Scientist: The target is a DUF4219 domain-containing protein from Phytophthora infestans.

Target sequence: MNFNGKNYAPWKARIKTLLQAKRLWGIVTRTELPPRRDARPDVVDSFWSREHEATAFLMTTLSDEMVIAVSNKTCAYEIFELLEKTYEPRNWGSLCALREQFVTLN

Starting minibinder: MSKKKKRRLKRKIGKILKREYREYVDMLVANNLAIGDENSKAMIKLLKETKKELFEEVDEKTQ

Backbone model:
Amino acid sequence: MNFNGKNYAPWKARIKTLLQAKRLWGIVTRTELPPRRDARPDVVDSFWSREHEATAFLMTTLSDEMVIAVSNKTCAYEIFELLEKTYEPRNWGSLCALREQFVTLN
Amino acid sequence: MSKKKKRRLKRKIGKILKREYREYVDMLVANNLAIGDENSKAMIKLLKETKKELFEEVDEKTQ
């Protein structure tokens, strides 16, 4: 995979499937929240180890230019949030519908 | 629908797609220009390339 902004939907579908299989998707979407700072040290360490794995995986799926674009982010959630907001805009449903009409007219 | 009507509709939809995407991308580019750091410059490049490919596809398919 070499996501550069051109193939967001198939890229998202593939990373979601792979991260679900690794039980990391919840960390990326924050449906599994970071522990409190005063939680047991082993719980904190386990979460951030899994978070680092999720971040490393996402980074391997990005083009070099996209890595530069997100390199100031500190975790998988922040990387994915930026990419989702950038490539899945608020009016995305309307744009997808229009593009589908466009491609089906011959 | 006639072939002439389909071609006219496709050109109309293509113009709307280009307008909407240009407006969205131009807003994101402006926001990133205001920040001006290395990350934002990379994002601007990526956004411009994605917009260019959409415009080329629309132009090619609406001849």

All structures and outcomes here are computed predictions, untested by experiment.

The first candidate mutates the binder with I13M, G14A and N39D. How does it fare?

Colleague: It is expected to be a far weaker binder, with no reliable pose. In the starting design, I13 on binder helix 1 rests against target L98, Q101 and F102, and G14 grazes F102. N39, on helix 2, hydrogen-bonds to target S71 and the I68 backbone. Aspartate cannot donate those bonds, though any of the mutations could be responsible. The start remains the parent, the best design so far, and only improvements carry forward.

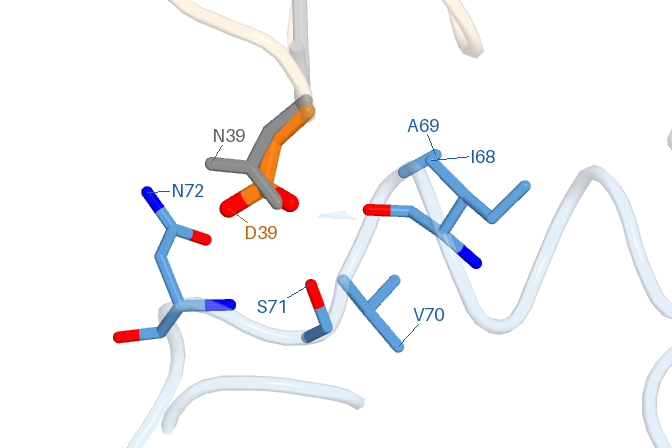
N39D laid onto the parent's pose near target I68, S71 and N72, with the old side chain gray, the new one orange and the target blue. Dashes in these pictures mark polar contacts in a single prediction; a bond that most other predictions lack is treated as absent in the text.

Scientist: What about L46I with E57D?

Colleague: Predicted affinity drops sharply, and the pose is uncertain. On helix 2, L46 nestles against target N4, E65 and M66, while E57 forms a salt bridge with target R99. Branching nearer the backbone or shortening the acid could each spoil the fit.

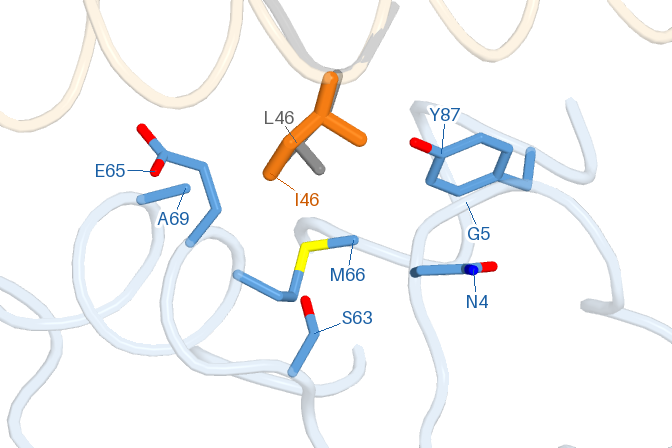
L46I beside target N4, E65 and M66.

Scientist: And E20K, K45V and E57L?

Colleague: Together they are predicted to be very harmful, leaving no trustworthy pose. They reverse the charge of binder E20, which lies against target L95, and remove the charges that pair with target E65 and R99. Their separate costs are unknown.

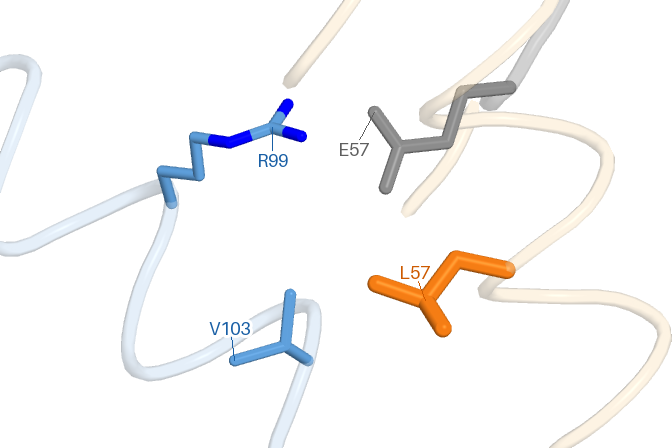
E57L laid onto the parent's pose near target R99 and V103.

Scientist: What does N39V do alone?

Colleague: It is far inferior by the score, with no dependable placement. Valine cannot make asparagine's hydrogen bonds to target I68 and S71, which suggests this site needs the amide.

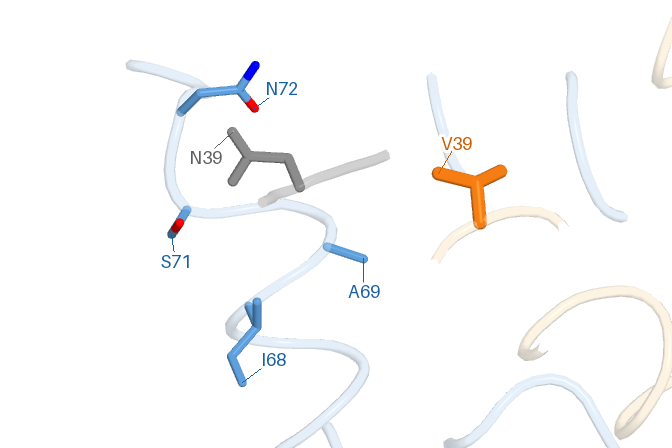
N39V laid onto the parent's pose by target I68, A69, S71 and N72.

Scientist: Suppose we combine E38M, N39Y and L46F.

Colleague: Expect much weaker binding and an unresolved pose. Binder E38 leans on target I68, and the other mutations put rings in place of N39's amide and L46's snug side chain. Crowding is plausible, but no single mutation is isolated.

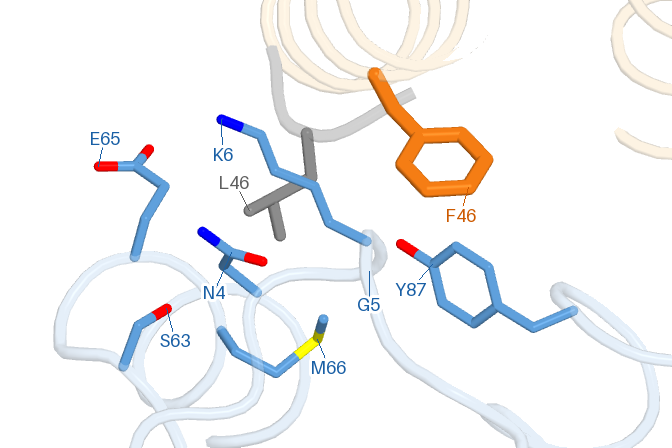
L46F laid onto the parent's pose near target N4, E65 and M66.

Scientist: How about K10L, L28F and T50N?

Colleague: Predicted affinity falls steeply, again without a credible pose. K10, on helix 1, hydrogen-bonds to the backbone of target F102 and L105, which a leucine side chain cannot do. Binder L28 only brushes target T86, and T50 skims the target's N4 to K6 loop and Y87, so larger replacements might also interfere.

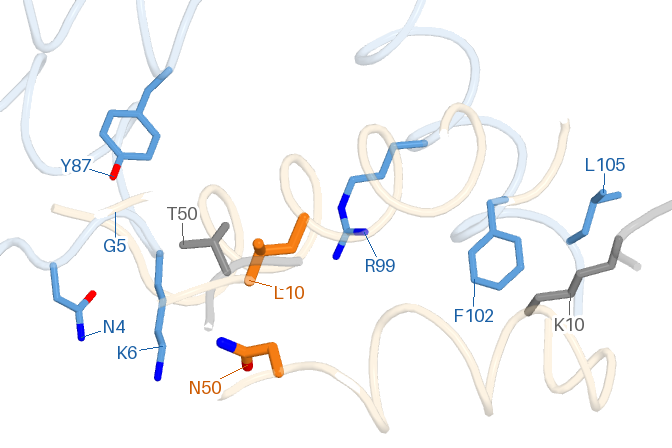
K10L and T50N laid onto the parent's pose, with target F102, L105, G5 and Y87.

Scientist: Next is L17F with D37S and E57D.

Colleague: That set is predicted to be very harmful, and the pose is unreliable. L17, on helix 1, fits against target L98, R99 and F102, where a ring may be too bulky. Binder D37, in a loop, hardly reaches target N72. E57D is again suspect, but has no test of its own.

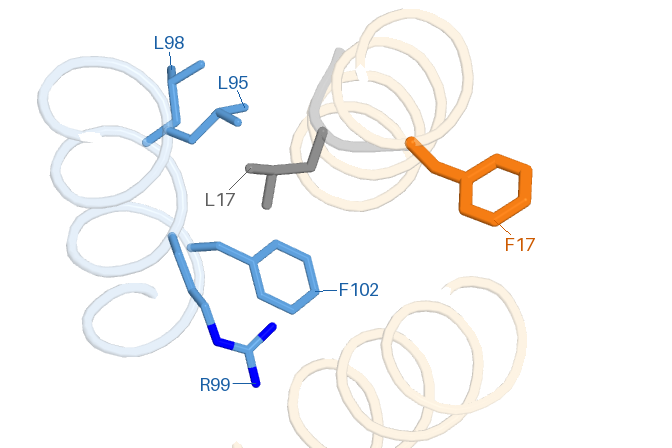
L17F laid onto the parent's pose among target L95, L98, R99 and F102.

Scientist: What about L46K by itself?

Colleague: It is expected to be a much weaker binder, with no settled pose. Although target E65 is nearby, leucine also covers target M66, and burying a charge there is probably costly.

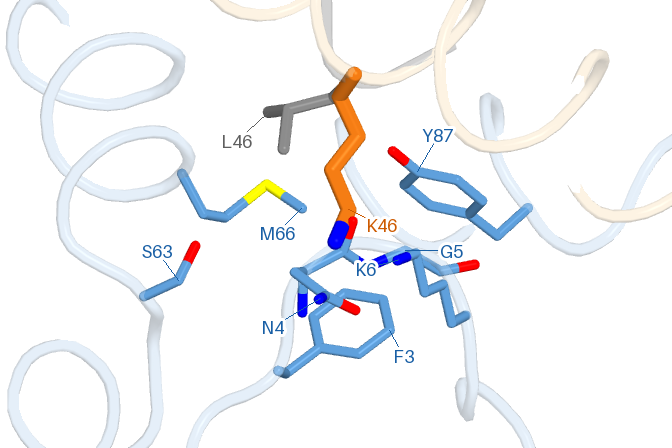
L46K laid onto the parent's pose near target N4, S63 and M66.

Scientist: And L46T with E53D?

Colleague: The pair is inferior by the score. Threonine keeps contact with target M66 but loses N4 and E65. The shorter acid at binder position 53 still touches target K6, without the salt bridge. New contacts elsewhere, including binder L47 on target Y87, apparently don't compensate.

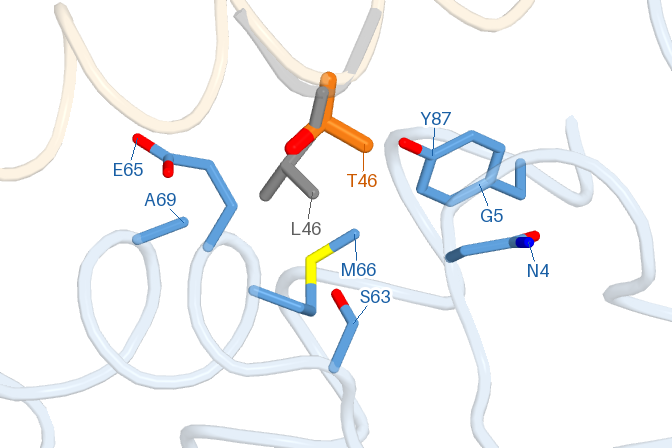
L46T beside target N4, E65 and M66.

Scientist: How does A42K fare?

Colleague: Predicted affinity decreases greatly, and no clear pose emerges. The alanine on helix 2 tucks against target E65, I68 and A69, probably leaving too little room for lysine.

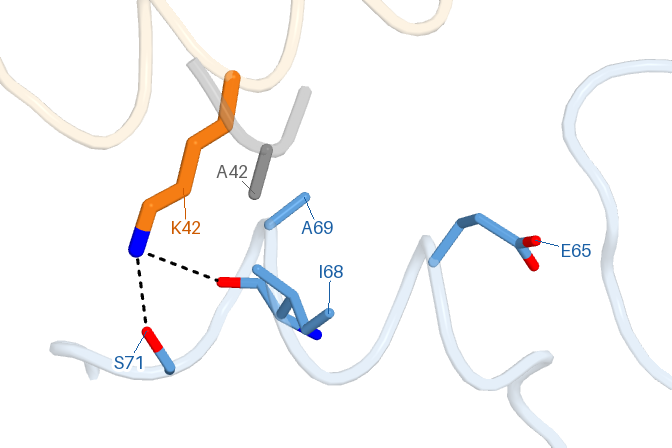
A42K near target E65, I68 and A69.

Scientist: What happens with I13L?

Colleague: It is predicted to be harmful. Leucine keeps target F102 but loses L98 and Q101, and binder Y24 shifts from target P89 toward N91 and W92. The side chains are isomers, so shape seems to matter here.

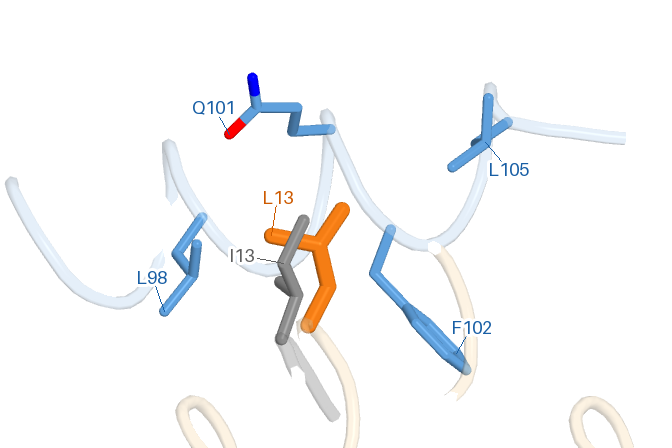
I13L beside target L98, Q101 and F102.

Scientist: What about I16H and E53Y?

Colleague: This is expected to be a stronger binder, and both mutations enter the parent. On helix 1, H16 settles against target L98, which isoleucine only grazed. Y53 gives up the salt bridge but still lies along target K6, and a ring suits lysine's long carbon chain. The gain comes despite binder K10 losing its hydrogen bonds, and this candidate cannot divide the credit.

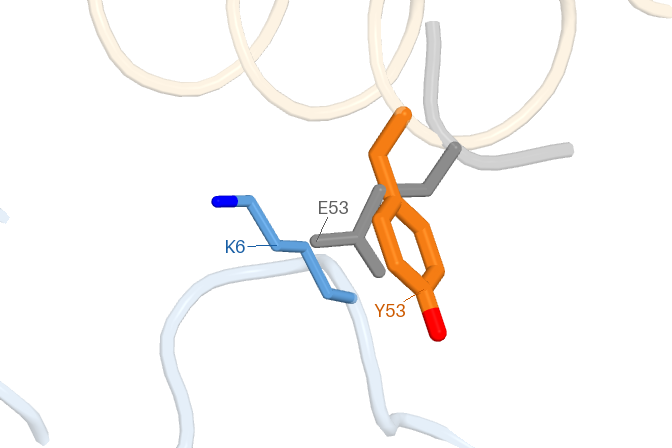
E53Y beside target K6, with the old binder laid onto the new pose.

Scientist: Now add L28A, E38D and K48E.

Colleague: Predicted affinity increases, so all three carry forward. A28 draws back from target T86, D38 stays at the fringe of target I68, and binder position 48 has no lasting target contact either way. Elsewhere, binder L17 gains target W92, while binder K45 loses its salt bridge to target E65. These contacts offer no clear explanation.

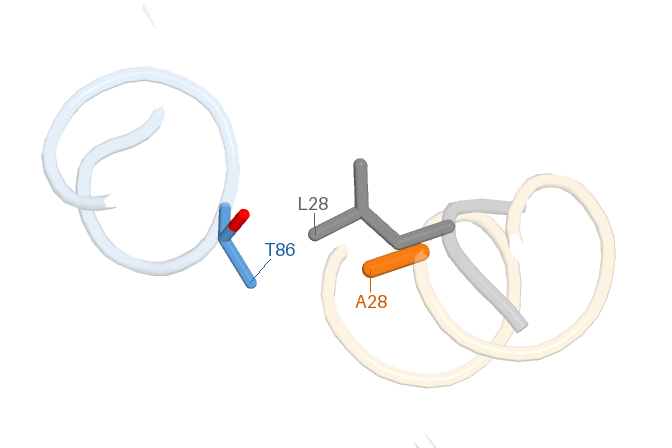
L28A beside target T86.

Scientist: And V25T?

Colleague: It is superior by the score and joins the parent. Neither side chain at this helix 1 position steadily touches the target, so the effect is presumably indirect. Binder K10 regains its hydrogen bonds to the target F102 and L105 backbone, and binder L9 meets L105, though some other contacts fade.

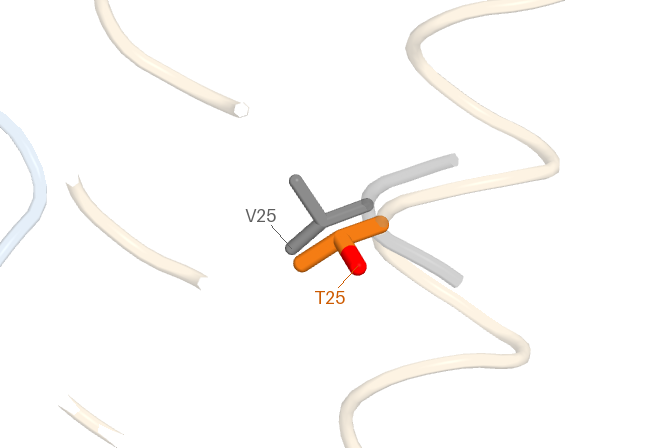
V25T, with no target residue close enough to draw.

Scientist: How do L17I, E20D and A28L compare?

Colleague: The combination is predicted to be harmful, so the parent stays. I17 keeps leucine's partners and adds target L95, and L28 returns to target T86. D20, however, loses glutamate's hydrogen bond to target N91 and its contact with L95. Shorter reach is a plausible cause, though not an isolated one.

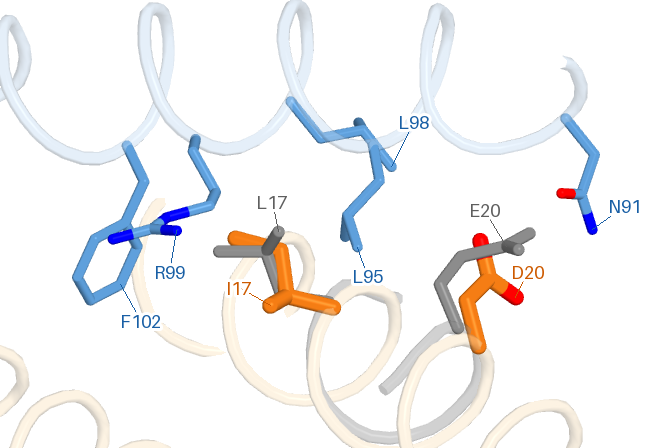
L17I and E20D near target N91, L95, L98 and F102.

Scientist: What of Y21R, D37G and N39F?

Colleague: Expect a far weaker binder with no convincing pose. Arginine puts a charge where Y21, on helix 1, covers target L95, and glycine may loosen the binder's loop. Phenylalanine cannot supply N39's hydrogen bonds, which now include target N72. Any of these could contribute.

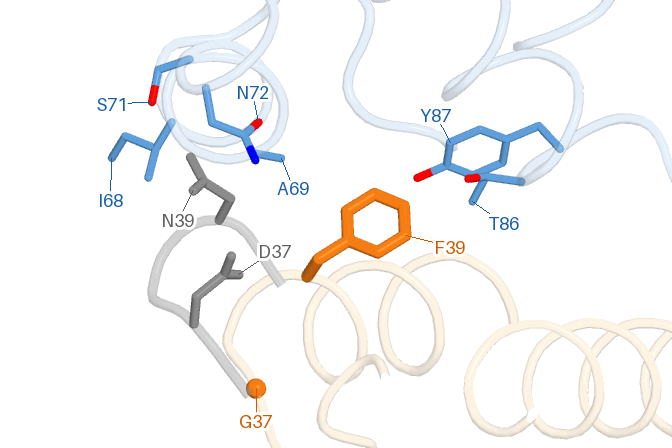
N39F and D37G laid onto the parent's pose near target I68, S71 and N72.

Scientist: What does A28N do?

Colleague: Predicted affinity decreases sharply, and the pose becomes doubtful. Alanine scarcely meets target T86, so lost contacts don't explain it. Asparagine favors helices less than alanine or leucine and may unsettle helix 1.

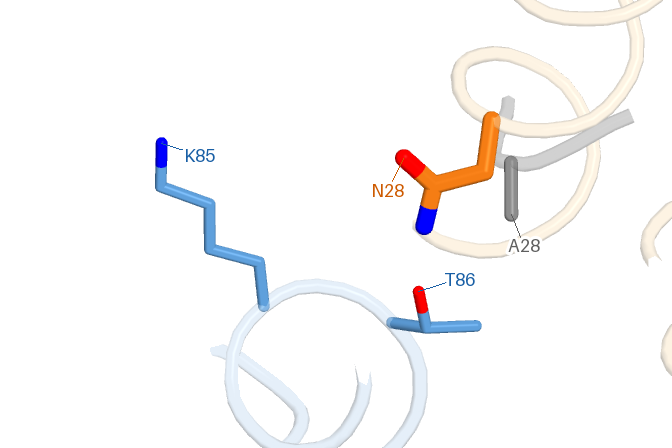
A28N near target K85 and T86.

Scientist: And Y24F with V58I?

Colleague: They are far inferior by the score, with no secure pose. Y24, on helix 1, sits against target Y87, P89 and L95, and V58, on helix 2, against target F102. Either the missing hydroxyl or the added bulk could matter.

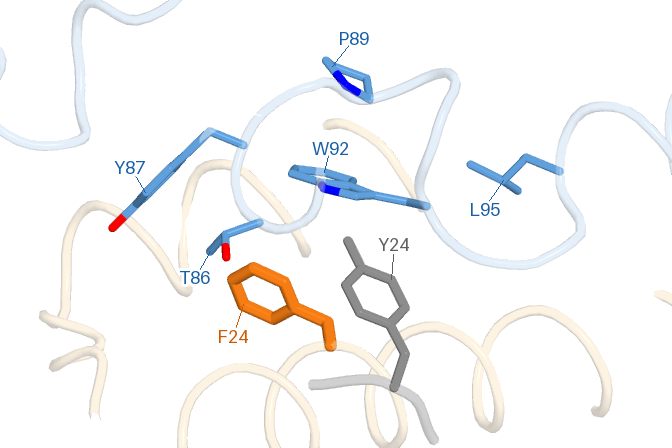
Y24F beside target Y87, P89 and L95.

Scientist: What about Y53E?

Colleague: It is predicted to be very harmful. The restored glutamate hardly touches target K6 and recovers no salt bridge. Hydrogen bonds from binder E20 to target N91 and binder T50 to target G5 also disappear. This single mutation suggests that tyrosine helps hold the wider interface in place.

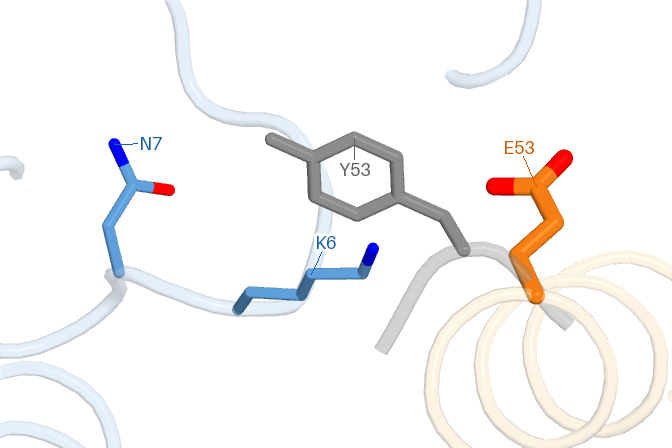
Y53E near target K6 and N7.

Scientist: Which design is best overall?

Colleague: The parent carrying I16H, V25T, L28A, E38D, K48E and E53Y. It is expected to be a far stronger binder than the start, and its interface is predicted with confidence.

Final sequence: MSKKKKRRLKRKIGKHLKREYREYTDMAVANNLAIGDDNSKAMIKLLEETKKYLFEEVDEKTQ

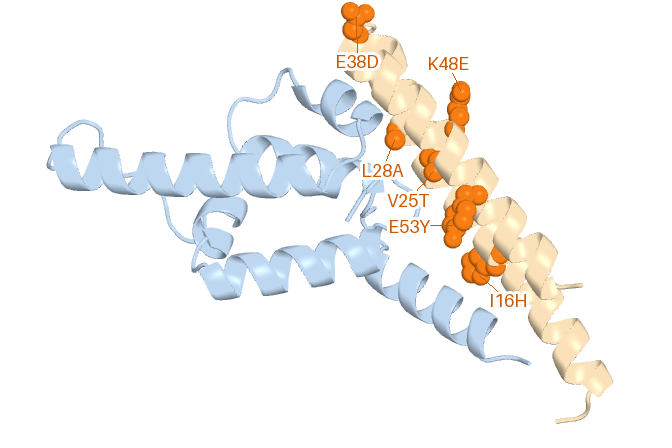
The final complex, with the target pale blue, the binder pale orange and side chains that differ from the start as orange spheres.

Scientist: So what does this target want from a binder?

Colleague: The predictions favor two helices with closely fitted side chains. On helix 1, nonpolar I13 and L17 cover target L98 and F102, and the tyrosines at 21 and 24 cover target L95. Binder K10 and E20 offer long polar side chains for hydrogen bonds. On helix 2, the preferences are N39's amide by target I68 and S71, a small A42 against target A69, nonpolar L46 on target M66, and aromatic Y53 along target K6. Binder E57 pairs with target R99, although its value is never isolated. At the margins, the predictions favor threonine at binder position 25 and alanine over asparagine at 28.

They argue against replacing N39, putting lysine at 42 or 46, swapping I13 for leucine, or returning Y53 to glutamate. Even a conservative mutation or a promising charge pair can lower predicted affinity when the shape does not fit.